# Notebook: a nanobody against a bacterial nucleoside phosphorylase

## The target and its site

The target was a bacterial pyrimidine/purine nucleoside phosphorylase, or one domain of it. Enzymes of this kind use phosphate to split nucleosides into a base and a sugar phosphate.

Target sequence: MSDKFDNVSVGKKANVFFDGKCVSHSVFFPDGSRKTVGVILPGSQLTFNVGAPELMEITSGTCDVKIAGEAAFKTYTAGTSFKVAENGSFDIHAKDEVNYVCSFG

The binder was a nanobody of 116 residues, numbered sequentially along the chain, so its numbers may differ from antibody schemes.

Starting binder: QVQLVESGGGLVRTGGSLRLSCAASGSISGNYYMKWYRQAPGLQREWIATILGDGTVFYASSVEGRFTGSRENEETVYLYLNNLEPEDTAVYYCEVVDDGERRDYWGQGTQVTVSS

Computed backbone of the complex, before any changes:
Amino acid sequence: MSDKFDNVSVGKKANVFFDGKCVSHSVFFPDGSRKTVGVILPGSQLTFNVGAPELMEITSGTCDVKIAGEAAFKTYTAGTSFKVAENGSFDIHAKDEVNYVCSFG
Amino acid sequence: QVQLVESGGGLVRTGGSLRLSCAASGSISGNYYMKWYRQAPGLQREWIATILGDGTVFYASSVEGRFTGSRENEETVYLYLNNLEPEDTAVYYCEVVDDGERRDYWGQGTQVTVSS
């Protein structure tokens, strides 16, 4: 898989969460879909509440993730992913600098 | 808390035109954009257009220049439906996507019915 997206528009203003511990940019595709590309700073322990269903793909780094309704944290590294249901939530603990791509729908 | 109200739907003949509007009320963060979708009975919801804050518009290929989106202001967008065909019959929905809050909001929809 490519390390880049082609033929996209990028939102110039960042999405900033948790006082800068997570930062992303929205990326718009010609087919009407969007993704966000972001980073979570090392040592962050964050809880995200989501609207639309999400696919979180980890592109670098290591994190432990607990999805609401699951019993325990699981470790995710580059090339792994997890899904979050509509109106769900997840806790993410970044062990180092974690980069990701989030898809919606 | 954001609420969306679509309007402008109705019954029109093949070849007719309509203007749909979507008005948002409430506070939206600085990273938002508005989208139009439609859903015919028994079908999946279909994306039609995305309207960015600066007025830039992306369109689905299925509407091939027949539909035009525009932004009136920060709270209101339009969708102009021209040269309508029976296949365009659907409930048309507006969505506001606020990536700064990781939230989306939907309107109740407005019915468009195109008669042969």

The site combined strands and loops. It offered greasy rings (F17, F28, F48), a positive charge (R34), a negative charge (E54) and polar groups around K13 and N15. On the starting binder, CDR1 residues N31, Y33 and K35 met K13, N15, F28, G32 and R34 of the target. CDR2 residues L52 and F58 lay against target F28, and framework W47 covered D31 and G32. In CDR3, D99 paired with target R34 and R102 with target E54.

Every structure here, and every verdict on binding, came from computation, not from a laboratory measurement.

## CDR3 against R34 and E54

Step 1 made the change D99E. By the model, the variant was about as likely to bind as the working design, which stayed as it was. Binder D99 had a salt bridge with target R34 and a hydrogen bond to target S26. E99 kept both and added contact with target N15. Both side chains are acidic, which probably explains the small effect.

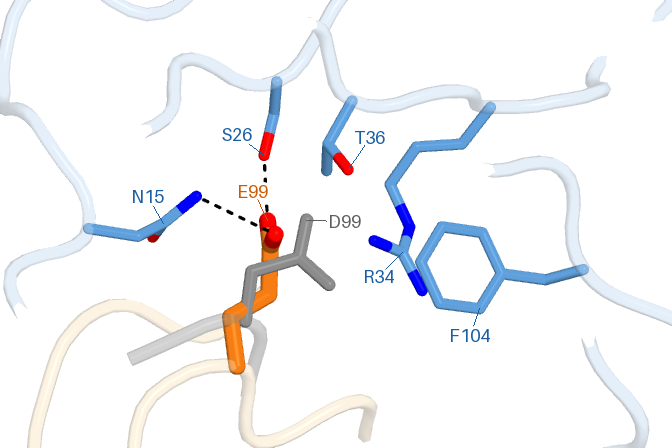
D99E, with the old side chain in gray, the new one in orange and target residues including N15, S26 and R34 in blue. In every panel, a dashed line is a polar contact in that particular model; the description keeps to bonds found in a majority of the models.

Step 2 paired D99L with R102P. The double variant ranked lower and was dropped. The model gave no dependable placement for either new residue, so their contacts are unknown. The old ones were salt bridges, from D99 to target R34 and from R102 to target E54. Neither leucine nor proline carries a charge, so losing both pairings is a likely reason, though the two changes cannot be separated.

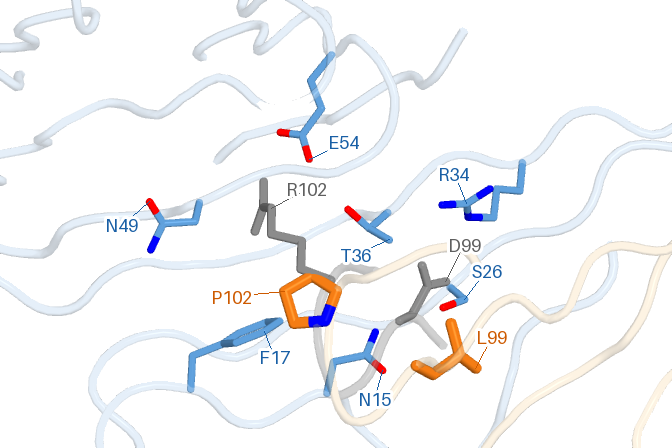
D99L and R102P laid onto the earlier design's pose, near target R34, S26 and E54.

Step 3 combined T50S in CDR2 with G100P in CDR3. It was predicted to bind worse, and the working design stood. Beforehand, T50 only grazed target G32, and G100 only grazed N15 and F17. With no reliable pose for the variant, the contacts do not explain the drop or say which change caused it.

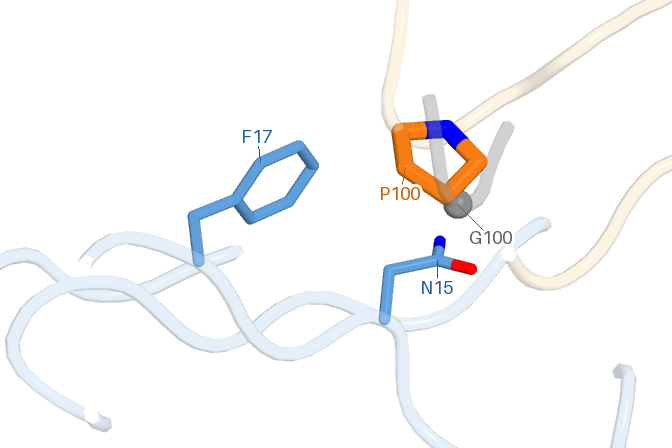
G100P beside target N15 and F17.

## CDR1 and CDR2 over F28

Step 4 brought I28L in CDR1 together with F58L in CDR2. The modelled interface improved, and both changes entered the working design. Residue 28 had no steady contact with the target before or after. F58 had lain against target S9 and F28, while L58 kept only F28. The backbone of binder G30 also gained a hydrogen bond to target K13. A smaller greasy side chain may suit F28 well enough, but the pair was never split, so neither change can claim the gain.

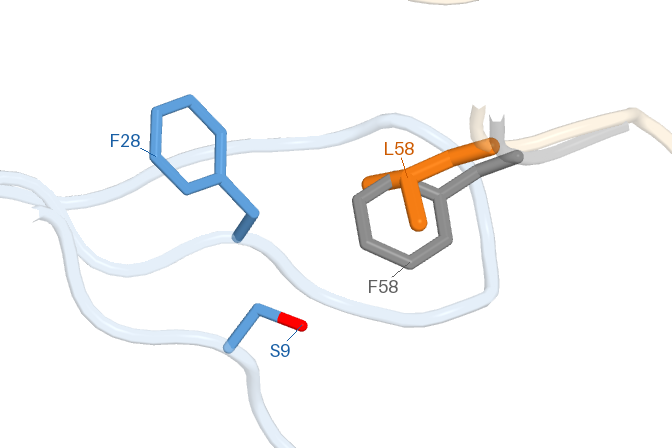
F58L beside target S9 and F28.

Step 5 returned to CDR3 with D99E and R103N. The result was a near tie, and neither change was kept. E99 again held target S26 and R34 and reached N15. R103 had bonded to the backbone of target V50, whereas N103 made only slight contact with G51. Binder N31 and V97 also lost contacts, with K13 and R34 respectively. That these losses cost so little in the prediction is not explained by the contacts.

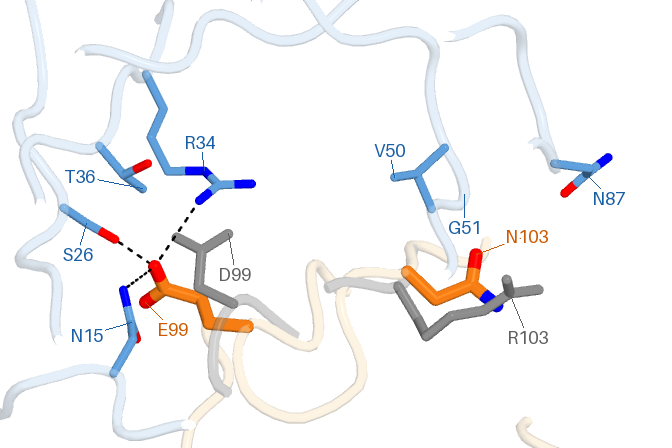
D99E and R103N near target N15, R34, V50 and G51.

Step 6 tested Y33V alone. The variant ranked higher and became the working design. Y33 had touched target F28 and R34 and hydrogen-bonded to R34; V33 touched only F28. The contact list shrank, so it does not account for the gain. One possible reading is that a small, nonpolar side chain suits F28 better than a large one with a polar hydroxyl.

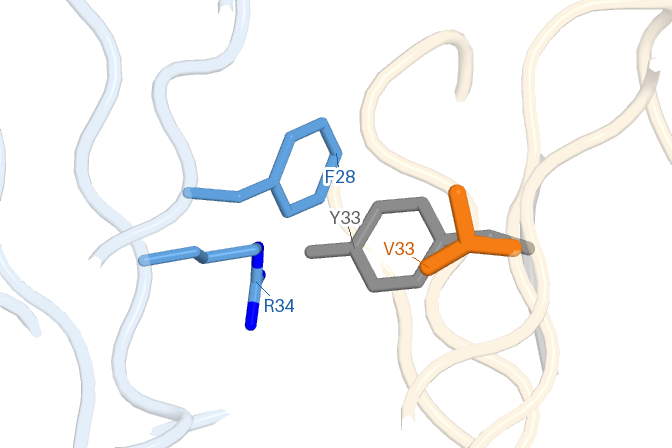
Y33V beside target F28 and R34.

Step 7 joined L52Q in CDR2 to D99K in CDR3. By the model, this variant was far less likely to bind, and it was set aside. L52 had rested on target F28, and D99 had paired with target R34. The new contacts could not be placed with confidence. Lysine would put a positive charge near the positive R34, a probable source of trouble, while glutamine is more polar than the leucine it replaced. Their shares remain unknown.

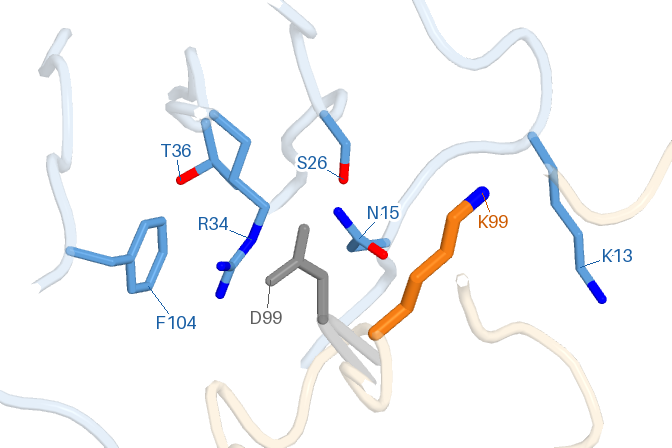
D99K laid onto the earlier design's pose, near target R34, S26 and K13.

Step 8 changed two CDR1 residues, N31D and V33K. The modelled interaction became much weaker, and the working design was retained. N31 had contacted target K13 and N15, and V33 had covered target F28. No trustworthy pose showed what replaced those contacts. A charged lysine is a poor match for a greasy ring, which may have contributed, but N31D was not tested separately.

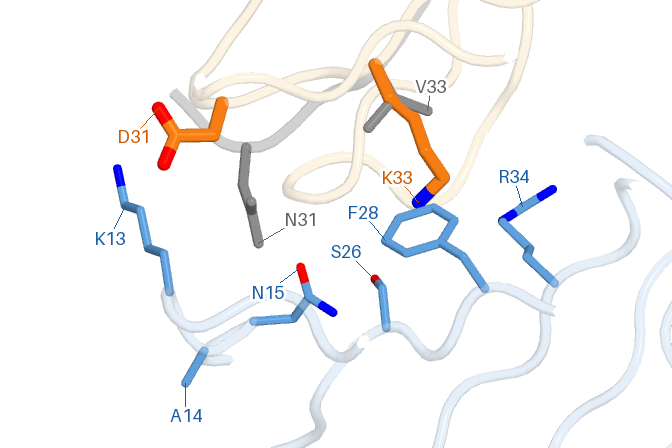
N31D and V33K laid onto the earlier design's pose, near target K13, N15, F28 and R34.

Step 9 put G30Y in CDR1 alongside D99Q in CDR3. It was predicted to bind far worse and went no further. Y30 gained contact with target K13, and binder R102 gained F17. Q99 kept its hydrogen bond to target S26 but lost the salt bridge with R34, as expected for an uncharged side chain. The backbone bond from G100 to target N15 also disappeared. Losing the charge pair is a plausible cause, though G30Y may have added to the harm.

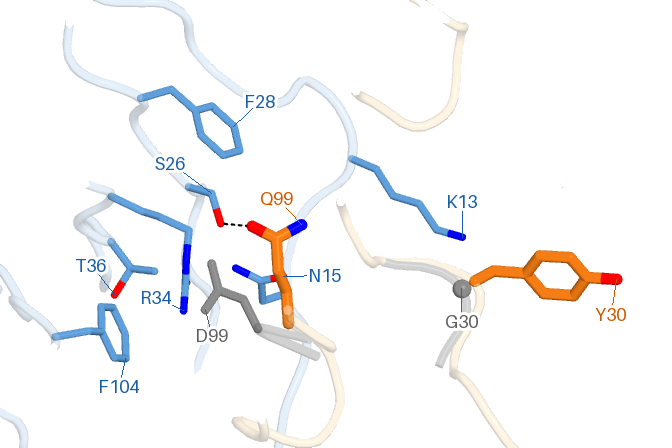
G30Y and D99Q near target K13, S26 and R34.

## The CDR3 tip at N15, F17 and E54

Step 10 coupled D99E with G100L. The pair ranked higher, and both changes were carried forward. E99 preserved the bonds to target S26 and R34. G100 had offered only a backbone hydrogen bond to target N15, while L100 covered N15 and F17. Elsewhere, T50 gained contact with target F28 and L58 with S9, but V97 lost R34. The added greasy surface at position 100 may have helped. D99E alone had made little difference in step 1, though on an earlier design, so the credit stays shared.

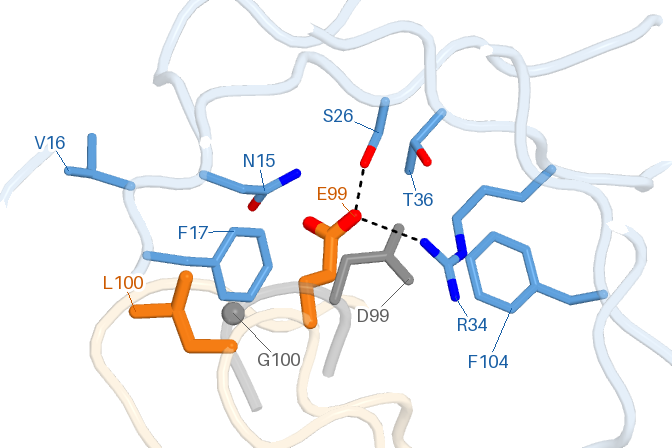
D99E and G100L near target N15, F17, S26 and R34.

Step 11 placed T50F in CDR2 and R102Y in CDR3. The modelled interface deteriorated badly, and neither change was adopted. F50 touched target F28 and G32. Y102 still met F17 and F48, and added V50, but its salt bridge with target E54 was gone. Binder N31 and K35 also lost contacts. Tyrosine cannot replace arginine's positive charge, a likely part of the cost, but the bulkier F50 was present too.

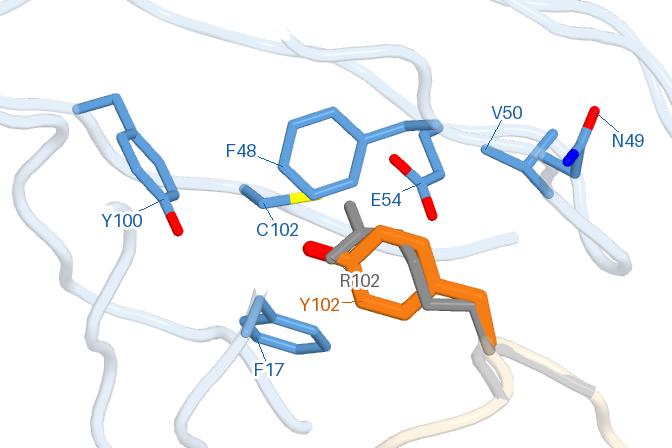
R102Y near target F17, F48, V50 and E54.

Step 12 set V33T in CDR1 beside R102K in CDR3. The variant ranked lower, leaving the working design unchanged. T33 still touched target F28. K102 kept the salt bridge with target E54, the contacts with F17 and F48 and the backbone bond to G51, and it added V50. These contacts do not explain the decline. Threonine's greater polarity against F28 is one possibility, but the pair does not isolate it.

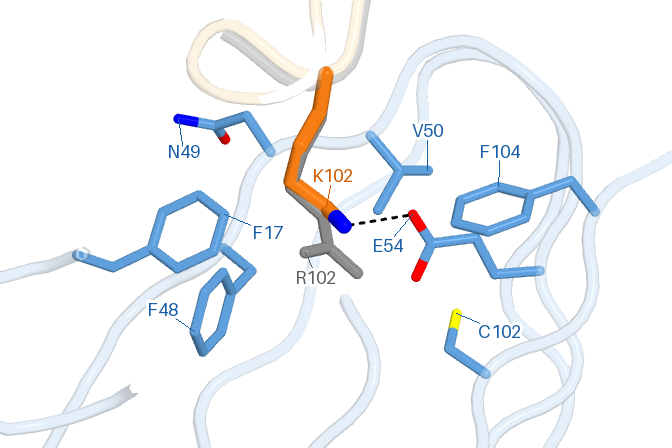
R102K near target F17, F48, V50 and E54.

Step 13 joined E101K to R102K. This version was more likely to bind, by the model, and both changes joined the working design. E101 had barely met target N49, and K101 made no steady contact. K102 kept its salt bridge with target E54 and its hold on F17 and F48, again adding V50. Exchanging a negative charge for a positive one next to the residue that pairs with E54 may have helped, but the two changes arrived together.

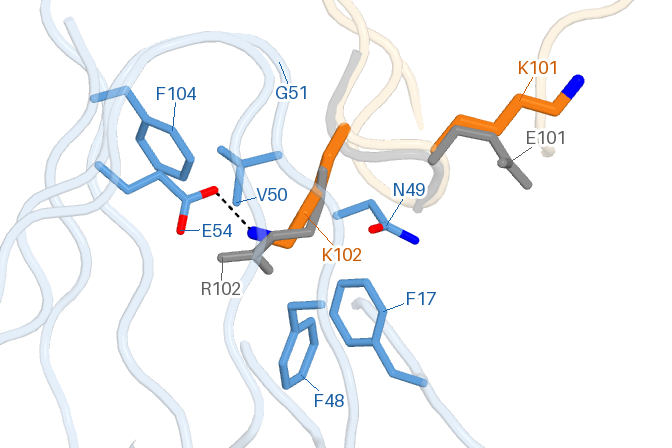
E101K and R102K near target N49, F17, F48 and E54.

Step 14 changed one residue, L100F. It was predicted to bind far worse and was rejected. L100 had covered target N15 and F17, whereas F100 touched only F17. E99 gained some contact with R34, without rescuing the ranking. The larger aromatic ring probably fits this spot less well than leucine.

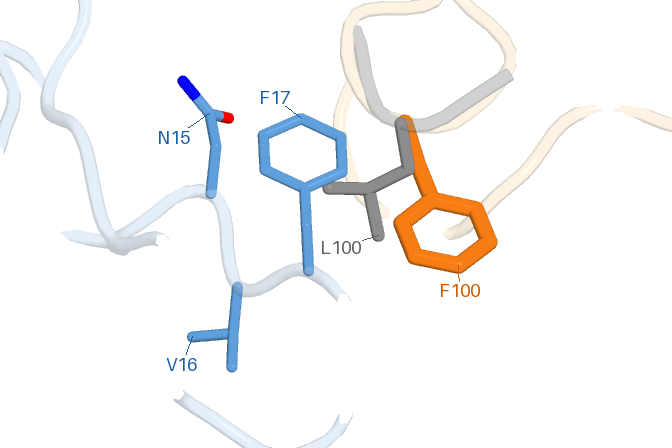
L100F beside target N15, V16 and F17.

Step 15 paired L100Y with K102N. The variant ranked far lower, and the working design remained in place. Y100 kept target F17 but lost N15. N102 formed new contacts with R34, A52 and F104, yet gave up the salt bridge with E54, and binder E99 lost its own with R34. Two missing charge pairs offer a reasonable explanation, with the bulk at position 100 a possible further cost.

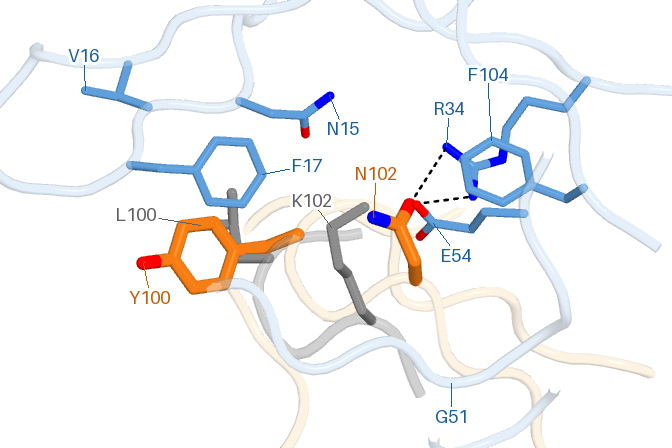
L100Y and K102N near target N15, F17, R34 and E54.

## N31 beside K13, and the tip again

Step 16 tried N31S. The modelled interaction became far weaker, so N31 stayed. N31 had touched target K13 and hydrogen-bonded to N15 and to the backbone of A14. S31 kept only the N15 bond. Serine is polar but smaller, and its shorter reach is the likely problem.

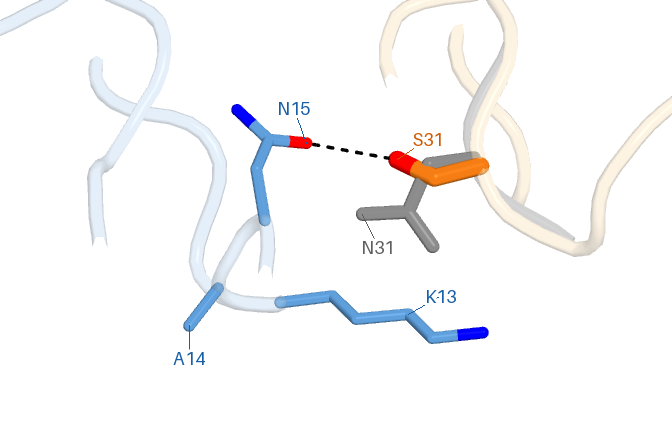
N31S beside target K13, A14 and N15.

Step 17 put leucine at the same position, N31L. Again the variant was far less likely to bind, by the model, and it was discarded. L31 touched target K13 and N15 but lost both side-chain hydrogen bonds. The G30 backbone bond to K13 also vanished. Size alone evidently did not compensate; the missing polar group is the probable reason.

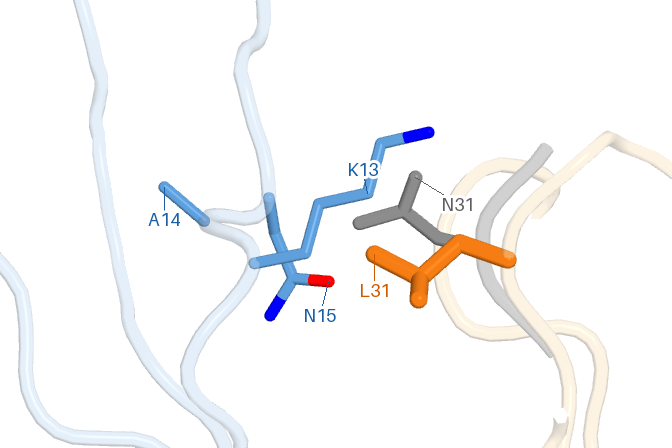
N31L beside target K13, A14 and N15.

Step 18 combined L100F with K102D. It ranked far lower and was not kept. The old residues had covered target N15 and F17 and paired with E54; the new ones had no dependable pose. Aspartate would set a negative charge against the negative E54, a likely penalty. L100F had already fared badly alone, so the share due to K102D is unclear.

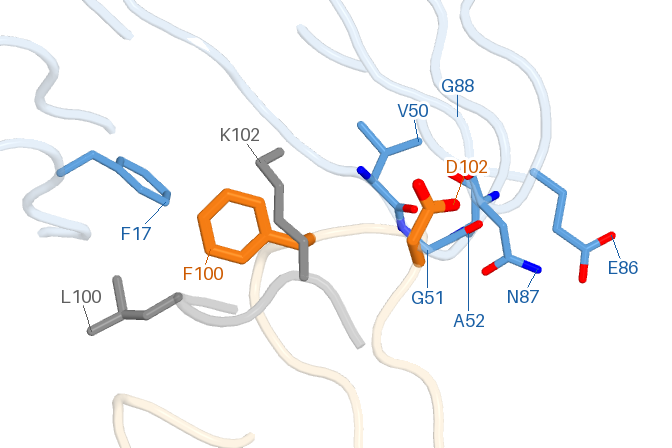
L100F and K102D laid onto the earlier design's pose, near target F17, V50 and A52.

## The complete interface

The best design overall was the one from step 13, carrying I28L, Y33V, F58L, D99E, G100L, E101K and R102K. It was predicted to bind far better than the starting binder, with a confident modelled interface.

Final binder: QVQLVESGGGLVRTGGSLRLSCAASGSLSGNYVMKWYRQAPGLQREWIATILGDGTVLYASSVEGRFTGSRENEETVYLYLNNLEPEDTAVYYCEVVDELKKRDYWGQGTQVTVSS

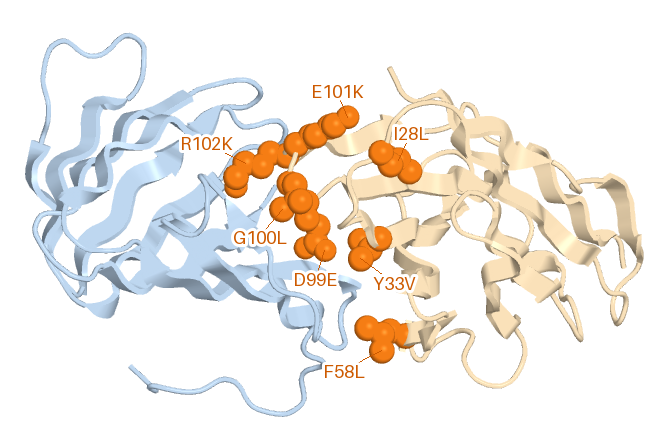
The whole final complex, with the target in pale blue, the binder in pale orange and side chains that differ from the start as orange spheres.

## What this target wants from a binder

The predictions favored charge pairing at both ends of CDR3. Position 99 wanted an acid for target R34: aspartate and glutamate ranked alike, while leucine, lysine and glutamine all appeared in losing pairs. Position 102 wanted a positive charge for target E54. Arginine and lysine both kept that bridge, and pairs with proline, tyrosine, asparagine or aspartate fell.

Between them, position 100 favored leucine over N15 and F17. Phenylalanine failed alone; proline and tyrosine failed in company. In CDR1, N31 was best left alone, since serine and leucine each cost a great deal, and aspartate lost in a pair.

Around target F28, modest greasy side chains were favored: valine at 33, and leucine at 52 and 58. The evidence is firmest for valine over tyrosine at 33, because the other changes there came in pairs. T50 was also best kept, although its replacements were never tested alone. R103N, by contrast, was tolerated alongside D99E.

The things to avoid, as far as the predictions go, are a lost or reversed charge opposite R34 or E54, an aromatic ring at position 100, and polar or charged groups pressed against F28.